# Side-chain replacements in a minibinder against a Symploca DUF433 protein

A methionine, set between a lysine and a pair of glutamates, offered a greasy foothold on the largely charged surface of the target, a DUF433 domain-containing protein from an unclassified Symploca. The binder was a helical miniprotein of 73 residues. All structures and outcomes were model predictions, so experiments might show different effects on binding.

Target sequence: MSTTQVSIEHISIDPEIRFGKPCIQGTRIAVIDIVNCYLKMEESLEKIAKDYDLSLASVHAAMTYYYDHREELETRRAEGELFALEFAQDNPSLLQEKLRKFKSK

Starting binder sequence: MTKKEVDKIIKEIKIFIEKELKSDEPDVDEMYDLLDIFNNLIDIADKSKNEELFNFALKQIKKLKKIIKKAAQ

In silico complex, binder last:
Amino acid sequence: MSTTQVSIEHISIDPEIRFGKPCIQGTRIAVIDIVNCYLKMEESLEKIAKDYDLSLASVHAAMTYYYDHREELETRRAEGELFALEFAQDNPSLLQEKLRKFKSK
Amino acid sequence: MTKKEVDKIIKEIKIFIEKELKSDEPDVDEMYDLLDIFNNLIDIADKSKNEELFNFALKQIKKLKKIIKKAAQ
């Protein structure tokens, strides 16, 4: 009897969705959205699943994906932090550019 | 960019989010864009031990999640 490897598919990458961030398949909910809720906001995985109308399995898959790809995802988070650093340092040139849409409406 | 100008932008974001929270047809693309901004901001605030900024970002993320959930229904 041999070991059968199974695949658990809950995460997808589509360059047109969330700028290619890993997301729960069929949604625009990114792995990093779930990670922030769980690790930074200290929400339970059950609450996260309820808030986003996701299966608990998908939420656990997002955490598994994060731990399996932690270095890559933290590097991408650090790149996004350039905008947040400008915001926090009262020099929001990049943030101001992104927010210009709100003023034009 | 001055602190006064930053405060003005923050006020406009807060007004926009409150408007979208009450909307029957929120701009979902903009809600995800703002979610990205505040996800990064909460991480920076946590790392720098800036409690005021952390609580601000937390509050906005909670509102964005409500808007997103409502739009998905």

The binder's second helix initially ran across target Arg18, Arg28, Asp33, Lys40 and Glu81. Its third helix covered the methionine, Met41, and its first lay against the target's C-terminal region. Each mutant was made from and compared with the current lead, the best design so far. Replaced residues always belonged to the binder, and their contact partners to the target.

## Mutant 1

The replacements were Asn39 to Leu and Asp43 to Val, both in the second helix. Asn39 had hydrogen-bonded to target Asp33 and Asn36, while Asp43 formed salt bridges with Lys40 and Arg77. The mutant was far inferior by the score. No reliable binding arrangement emerged, plausibly because hydrocarbon side chains could not satisfy these polar partners.

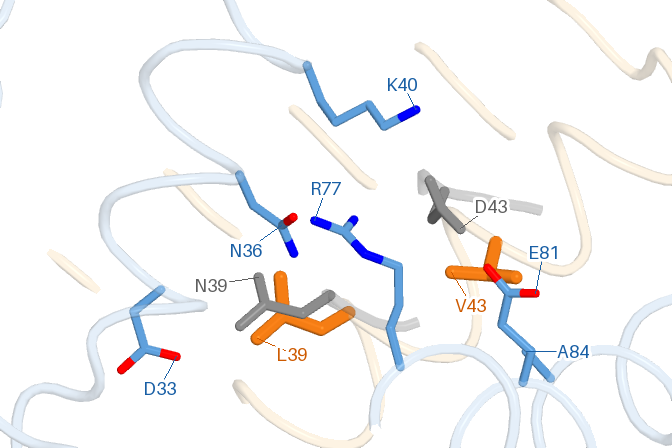
Asn39 to Leu and Asp43 to Val on the earlier pose near target Asp33, Asn36, Lys40 and Arg77, with old side chains gray, new ones orange and target residues blue. Each close-up shows one of several predicted models, with close polar atoms joined by dashes; the description keeps to bonds found in a majority of the models.

## Mutant 2

Leu35 to Arg, Lys47 to Glu and Ile68 to Arg were combined. Leu35 had rested against target Asp33, Lys47 paired with Glu81, and Ile68 lacked a stable partner. Binding was predicted to be severely impaired, and the binder's placement became uncertain. Arg35 may have been repelled by the target's nearby arginines, and Glu47 by Glu81.

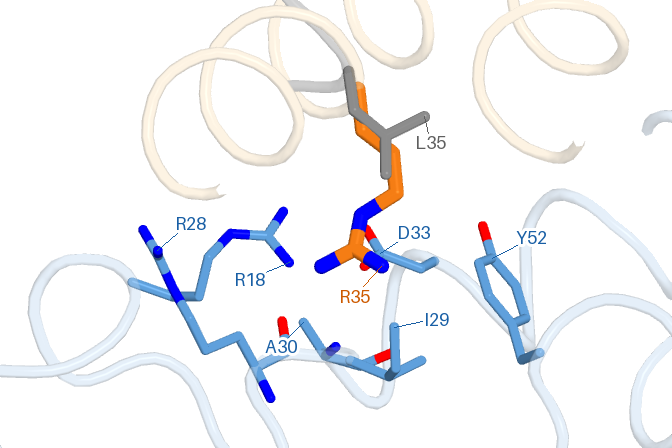
Leu35 to Arg, overlaid on the earlier pose near target Arg18, Arg28 and Asp33.

## Mutant 3

This mutant carried Glu12 to Asn in the first helix and Asn40 to Trp in the second. Glu12 had paired with target Lys103, while Asn40 touched Glu81 and hydrogen-bonded to the Gly80 backbone. It was far superior by the score and became the current lead, carrying both replacements forward.

The binder shifted, bringing Asn12 against target Phe87 and Pro92. Trp40 spread over Gly80, Glu81, Phe83, Ala84, Leu99 and Phe102. The small glycine and alanine probably left room for a broad ring to bury nonpolar surface, although neither replacement was tested alone.

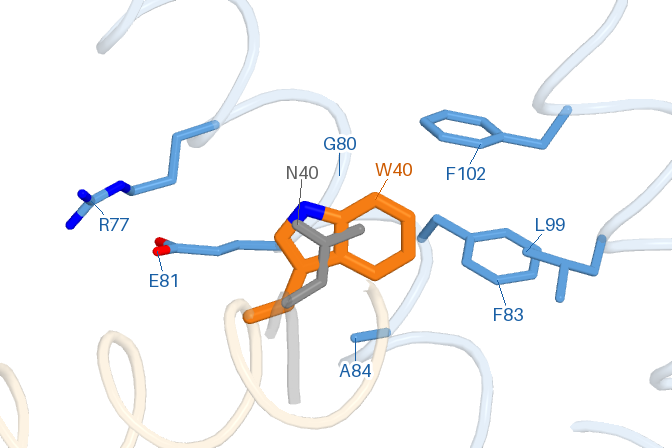
Asn40 to Trp among target Gly80, Glu81, Phe83, Ala84, Leu99 and Phe102.

## Mutant 4

Glu20 to Leu and Asp33 to Ile removed two acids. Glu20 had hydrogen-bonded to target Gln96, and binder Asp33 touched Leu99 and paired with Lys103. The pair was predicted to impair binding. Leu20 found no steady partner, while Ile33 contacted Phe19, Phe83 and Leu99. That packing apparently did not repay the lost polar interactions, which included the bridge from binder Asp43 to Arg77.

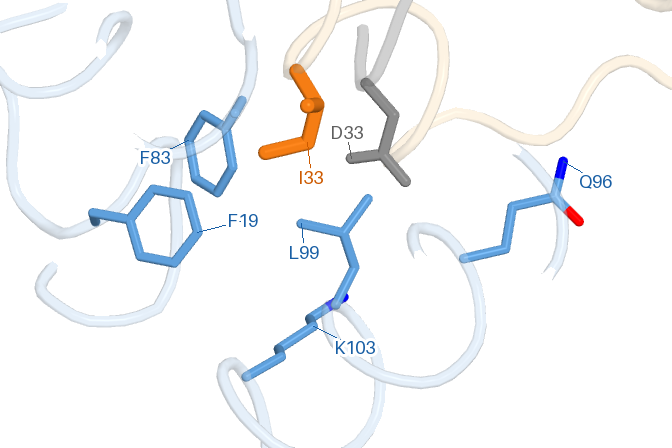
Asp33 to Ile near target Phe19, Phe83, Leu99 and Lys103.

## Mutant 5

The replacements were Tyr32 to Lys, Asp33 to Tyr, Ile44 to Val and Lys69 to Thr. Tyr32 had lain against target Arg18, Arg28 and Ile29, and binder Asp33 against Leu99 and Lys103. Ile44 touched Glu81 and Leu85, and Lys69 bonded to the Lys50 backbone. By the score, the mutant was markedly inferior. It had no dependable docking position, and placing lysine beside two arginines was one plausible cause.

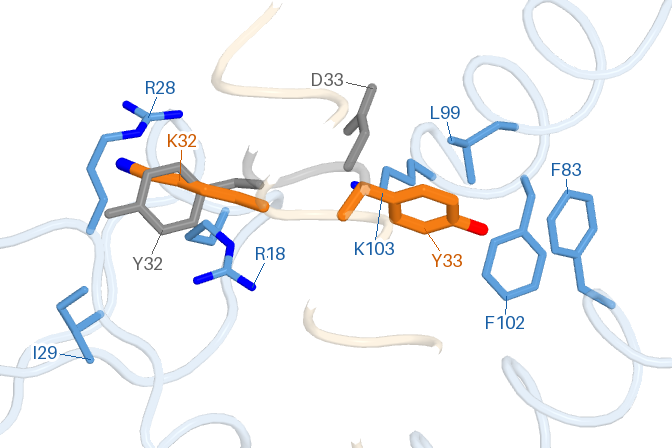
Tyr32 to Lys and Asp33 to Tyr, overlaid on the earlier pose near target Arg18, Arg28, Leu99 and Lys103.

## Mutant 6

Lys8 to His accompanied Asp43 to Asn. Lys8 had only grazed target Ala88 and Gln89, whereas Asp43 bridged to Lys40 and Arg77, close to the acidic Glu74 and Glu81. The model predicted impaired binding. His8 hydrogen-bonded to the Gln89 backbone and Asn43 to Asn36, but both salt bridges disappeared. Because asparagine is similar in shape to aspartate, this suggested that the charge was useful despite the neighboring acids.

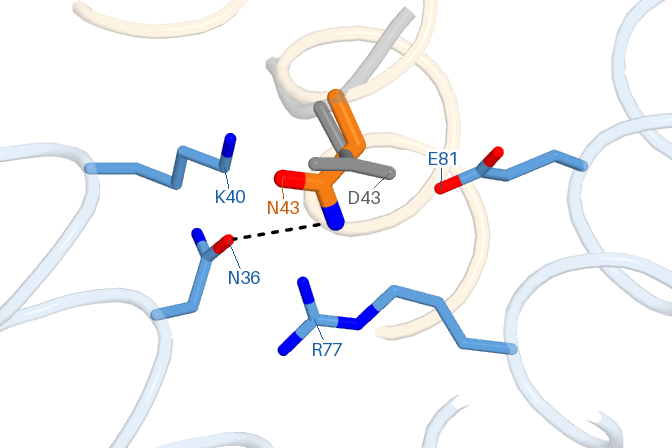
Asp43 to Asn near target Asn36, Lys40, Arg77 and Glu81.

## Mutant 7

This mutant combined Asp27 to Leu, Trp40 to Asn and Lys47 to Glu. Asp27, in a loop, had no steady contact, Trp40 covered the patch around target Gly80, and Lys47 paired with Glu81. It proved far inferior by the score. The binder moved, and Asn40 reached only Gly80. Glu47 paired with Arg77 but sat near Glu81, while Leu27 remained unengaged. The decline with Asn12 still present supported a role for tryptophan, without isolating it.

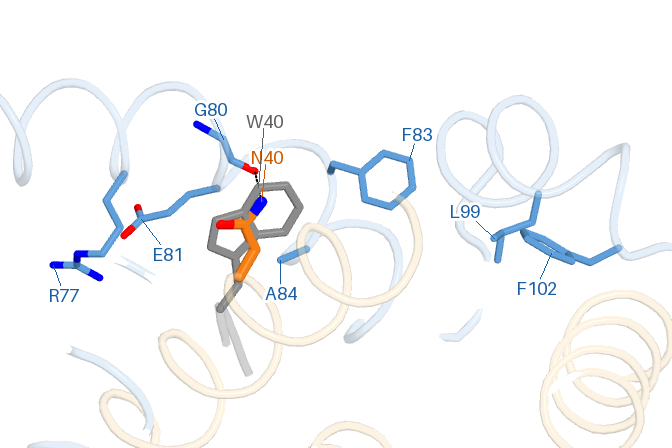
Trp40 to Asn near target Gly80, Glu81, Phe83 and Ala84.

## Mutant 8

Ile13 to Val, Tyr32 to Phe and Leu58 to Ala trimmed a side chain in each helix. Ile13 had touched target Phe87, Tyr32 the Arg18, Arg28 and Ile29 cluster, and Leu58 Met41. Together they were predicted to improve binding, and all three entered the current lead. Phe32 kept the same partners, suggesting that the hydroxyl was dispensable. Val13 lost its contact and Ala58 scarcely reached Met41, so the contacts did not explain the gain.

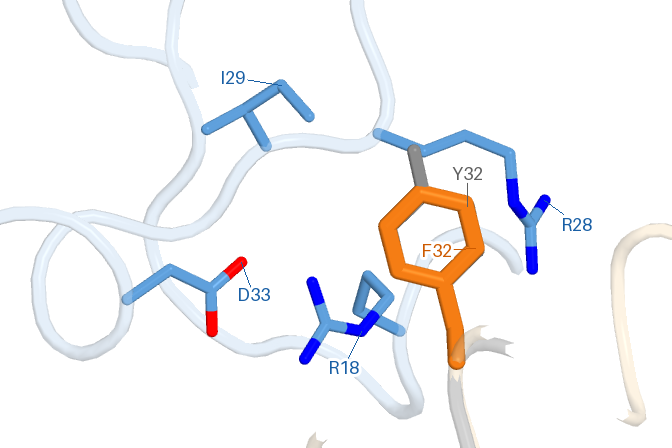
Tyr32 to Phe beside target Arg18, Arg28 and Ile29.

## Mutant 9

The replacements were Ile15 to Val, Asp36 to Tyr and Asp43 to Lys. Ile15 had touched target Pro92, Asp36 bridged to Arg18, Lys21 and Lys103, and Asp43 to Lys40 and Arg77. A large impairment of binding was predicted. The binder docked differently, with Tyr36 against Lys40 and Ala84, Lys43 hardly meeting Lys40, and Val15 disengaged. Losing both acids probably unanchored the second helix from its basic partners.

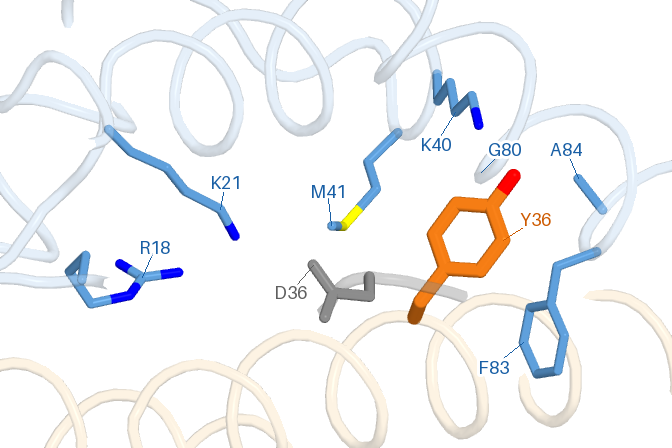
Asp36 to Tyr with target Arg18, Lys21, Lys40 and Ala84.

## Mutant 10

Phe32 to Ile, Ile42 to Val, Ala58 to Thr and Ile68 to Val were introduced together. Phe32 had contacted target Arg18, Arg28 and Ile29, and Ile42 Lys40 and Met41. Ala58 skimmed Met41, and Ile68 had no regular partner. The score rated this mutant inferior. Thr58 reached Met41 and Val68 brushed Tyr52, but Ile32 lost Arg18 and Val42 lost Met41. A flat ring may have suited the arginines better than a branched chain.

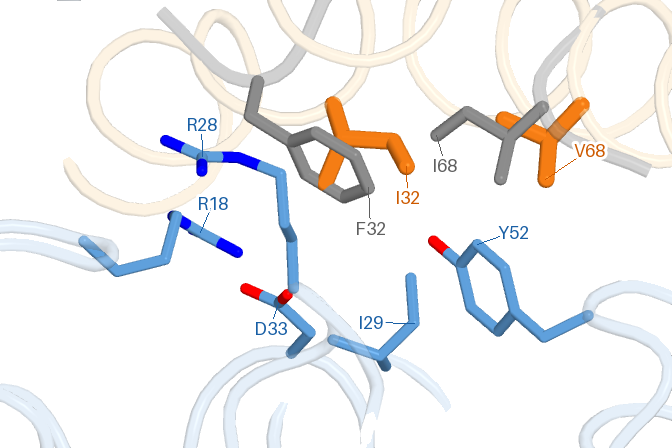
Phe32 to Ile and Ile68 to Val near target Arg18, Arg28, Ile29 and Tyr52.

## Mutant 11

Ile42 to Leu and Ile67 to Leu changed only side-chain branching. Ile42 had leaned on target Lys40 and Met41, while Ile67 made no lasting contact. Predicted binding was essentially unchanged, and the current lead was retained. Leu42 kept both partners and added Asn36, and Leu67 stayed unengaged. Either isomer seemed adequate beside the methionine.

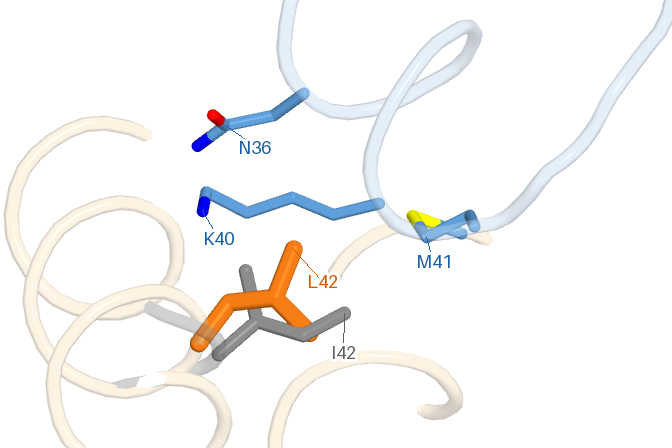
Ile42 to Leu beside target Asn36, Lys40 and Met41.

## Mutant 12

This mutant carried Ile9 to Val, Val13 to Leu, Leu35 to Ile and Lys65 to Asn. Ile9 had touched target Ala88, Val13 nothing consistently, and Leu35 Asp33. Lys65, in the third helix, lay against Cys37 and Tyr52 and bridged to Glu43 and Asp51. The result was much inferior by the score.

Val9 kept Ala88 and Leu13 gained Phe87 and Ala88, but Ile35 only grazed Arg18 and Asp33. Asn65 retained just Tyr52, now with a hydrogen bond. Losing lysine's reach and charge at this acidic patch probably contributed.

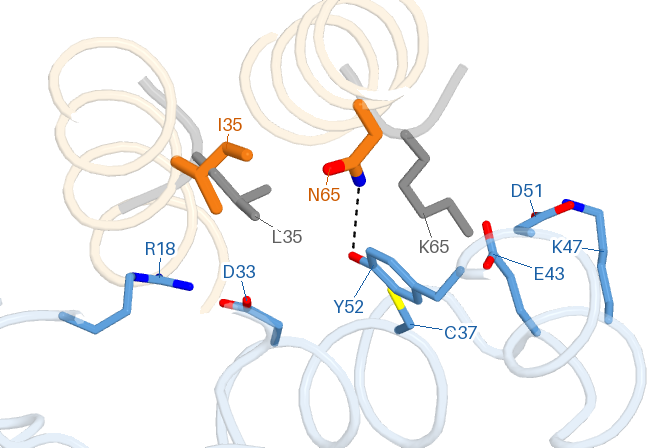
Lys65 to Asn and Leu35 to Ile near target Asp33, Glu43, Asp51 and Tyr52.

## Mutant 13

Ile9 to Leu was paired with Ile44 to Asn. Ile9 had contacted target Ala88, and Ile44 Glu81 and Leu85. The score was about level with that of the current lead, which stayed in place. Leu9 moved onto Ala84 and Phe87, and binder Met1 gained contacts with Glu81 and Ala84. These may have offset the disengagement of Asn44 and the loss of salt bridges to Lys103.

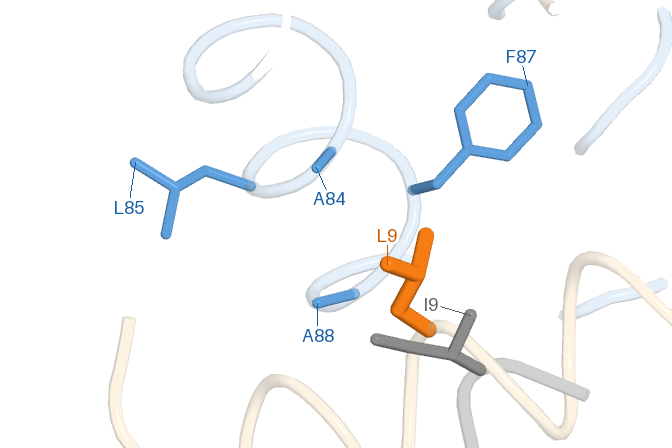
Ile9 to Leu near target Ala84, Leu85, Phe87 and Ala88.

## Mutant 14

The replacements were Asn12 to Thr, Phe16 to His, Ile44 to Phe and Ile68 to Phe. Asn12 had touched target Ala88 and Pro92, and Phe16 Phe87, Leu95 and Gln96. Ile44 met Glu81 and Leu85, while Ile68 had no firm contact. Binding was predicted to improve, and this mutant became the current lead with all four replacements.

Thr12 settled on Phe87 and Ala88, His16 kept only Phe87, and Phe44 had no steady partner. Phe68 reached Tyr52, and binder Met1, Glu5 and Ile9 gained Glu81, Leu85 and Ala84, respectively. The new aromatic contact and the reseated first helix may both have helped.

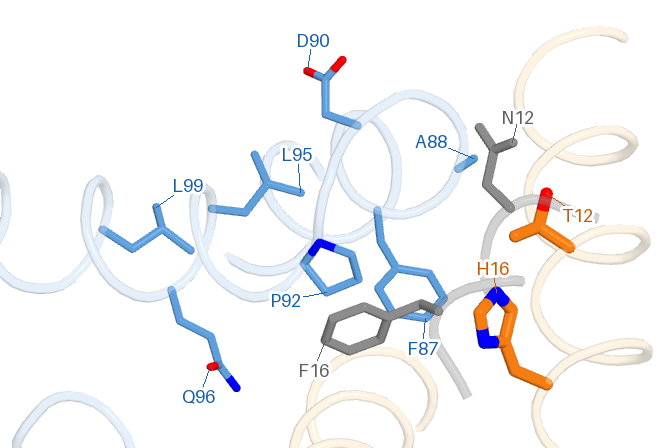
Asn12 to Thr and Phe16 to His near target Phe87, Ala88, Pro92 and Leu95.

## Mutant 15

Ile9 to Thr, Asn39 to Asp and Lys62 to Gln were combined. Ile9 had rested on target Ala84 and Leu85, and Lys62 on Met41. Asn39 hydrogen-bonded to Asp33, Asn36 and Arg77. These replacements were predicted to impair binding greatly. In a shifted complex, Thr9 lost its contacts, Asp39 only brushed Asn36, and Gln62 bonded to Glu43. Aspartate, like the earlier leucine, lacked asparagine's side-chain hydrogen-bond donor, and it may also have been repelled by target Asp33.

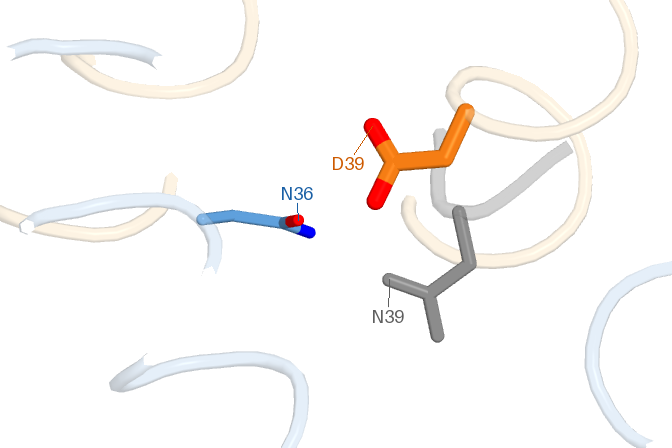
Asn39 to Asp beside target Asn36, with the old binder overlaid on the new pose.

## Mutant 16

Leu34 to Val accompanied Ile42 to Tyr. Leu34 had contacted target Phe87, and Ile42 Lys40 and Met41. This mutant was inferior by the score. Both positions kept their partners and Tyr42 added Asn36, but binder Asn39, Asp43 and Lys62 lost packing against Asn36, Lys40 and Met41, respectively. The bulky ring may have crowded its neighbors.

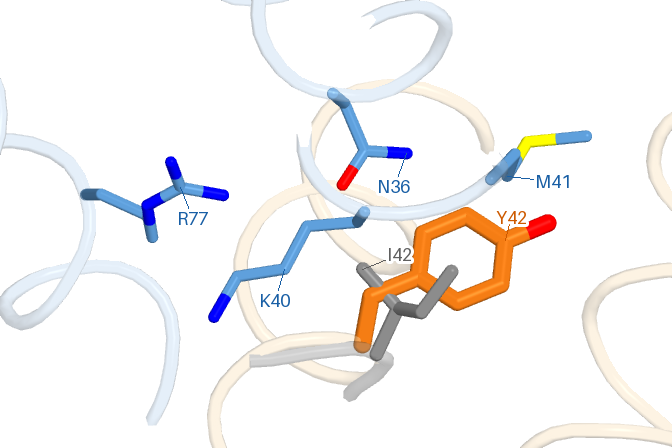
Ile42 to Tyr near target Asn36, Lys40, Met41 and Arg77.

## Mutant 17

The replacements were Glu5 to Leu, Ile9 to Leu, Asp33 to Ser and Ile37 to Arg. Glu5 had touched target Leu85, Ile9 Ala84 and Leu85, binder Asp33 Phe83, and Ile37 Phe83, Ala84 and Phe87. Predicted binding was heavily impaired. The binder shifted, Leu9 and Ser33 disengaged, Leu5 hardly reached Leu85, and Arg37 kept only Phe87. Leu9 had been tolerated in mutant 13, so the charge placed on a nonpolar patch by Arg37 was a likelier cause.

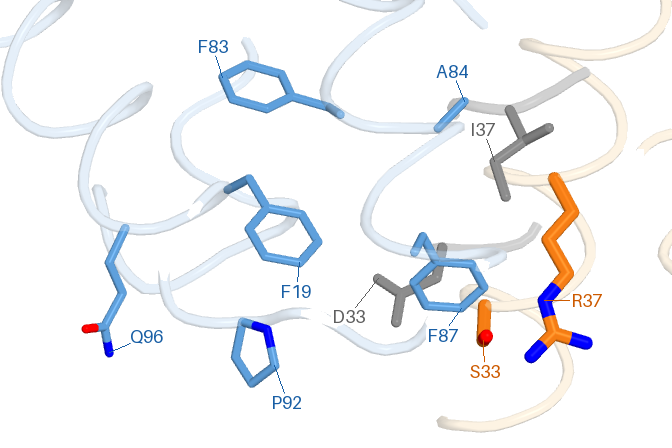
Ile37 to Arg and Asp33 to Ser near target Phe83, Ala84 and Phe87.

## The best design and what the target favored

Mutant 14 was the best design overall, far superior to the start by the score and with a confidently predicted interface. It carried Glu12 to Thr, Ile13 to Val, Phe16 to His, Tyr32 to Phe, Asn40 to Trp, Ile44 to Phe, Leu58 to Ala and Ile68 to Phe.

Final binder sequence: MTKKEVDKIIKTVKIHIEKELKSDEPDVDEMFDLLDIFNWLIDFADKSKNEELFNFAAKQIKKLKKIFKKAAQ

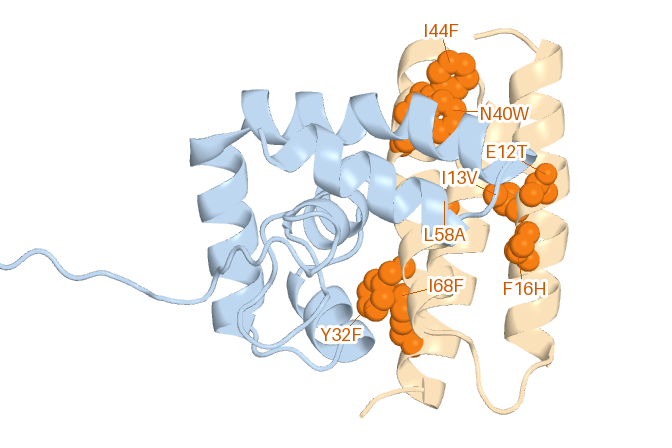
The final complex, with the target pale blue, the binder pale orange and side chains that differ from the start as orange spheres.

Because replacements came in groups, preferences at single positions remained inferences. The predictions favored tryptophan at binder position 40 over target Gly80 and Ala84, and an aromatic ring at 32 against Arg18 and Arg28. They also favored nonpolar side chains at 9 and 37 on the helix bearing Ala84 and Phe87, and isoleucine or leucine at 42 beside Met41. Thr12 on Phe87 and Phe68 on Tyr52 rounded out the packing.

The favored polar anchors were binder Asp36 facing target Arg18 and Lys21, Asp43 facing Lys40, Asn39 bonding to Asp33 and Asn36, and Lys65 reaching Glu43 and Asp51. The predictions argued against removing these anchors, placing positive charge at binder positions 32, 35 or 37, and shrinking the ring at 40.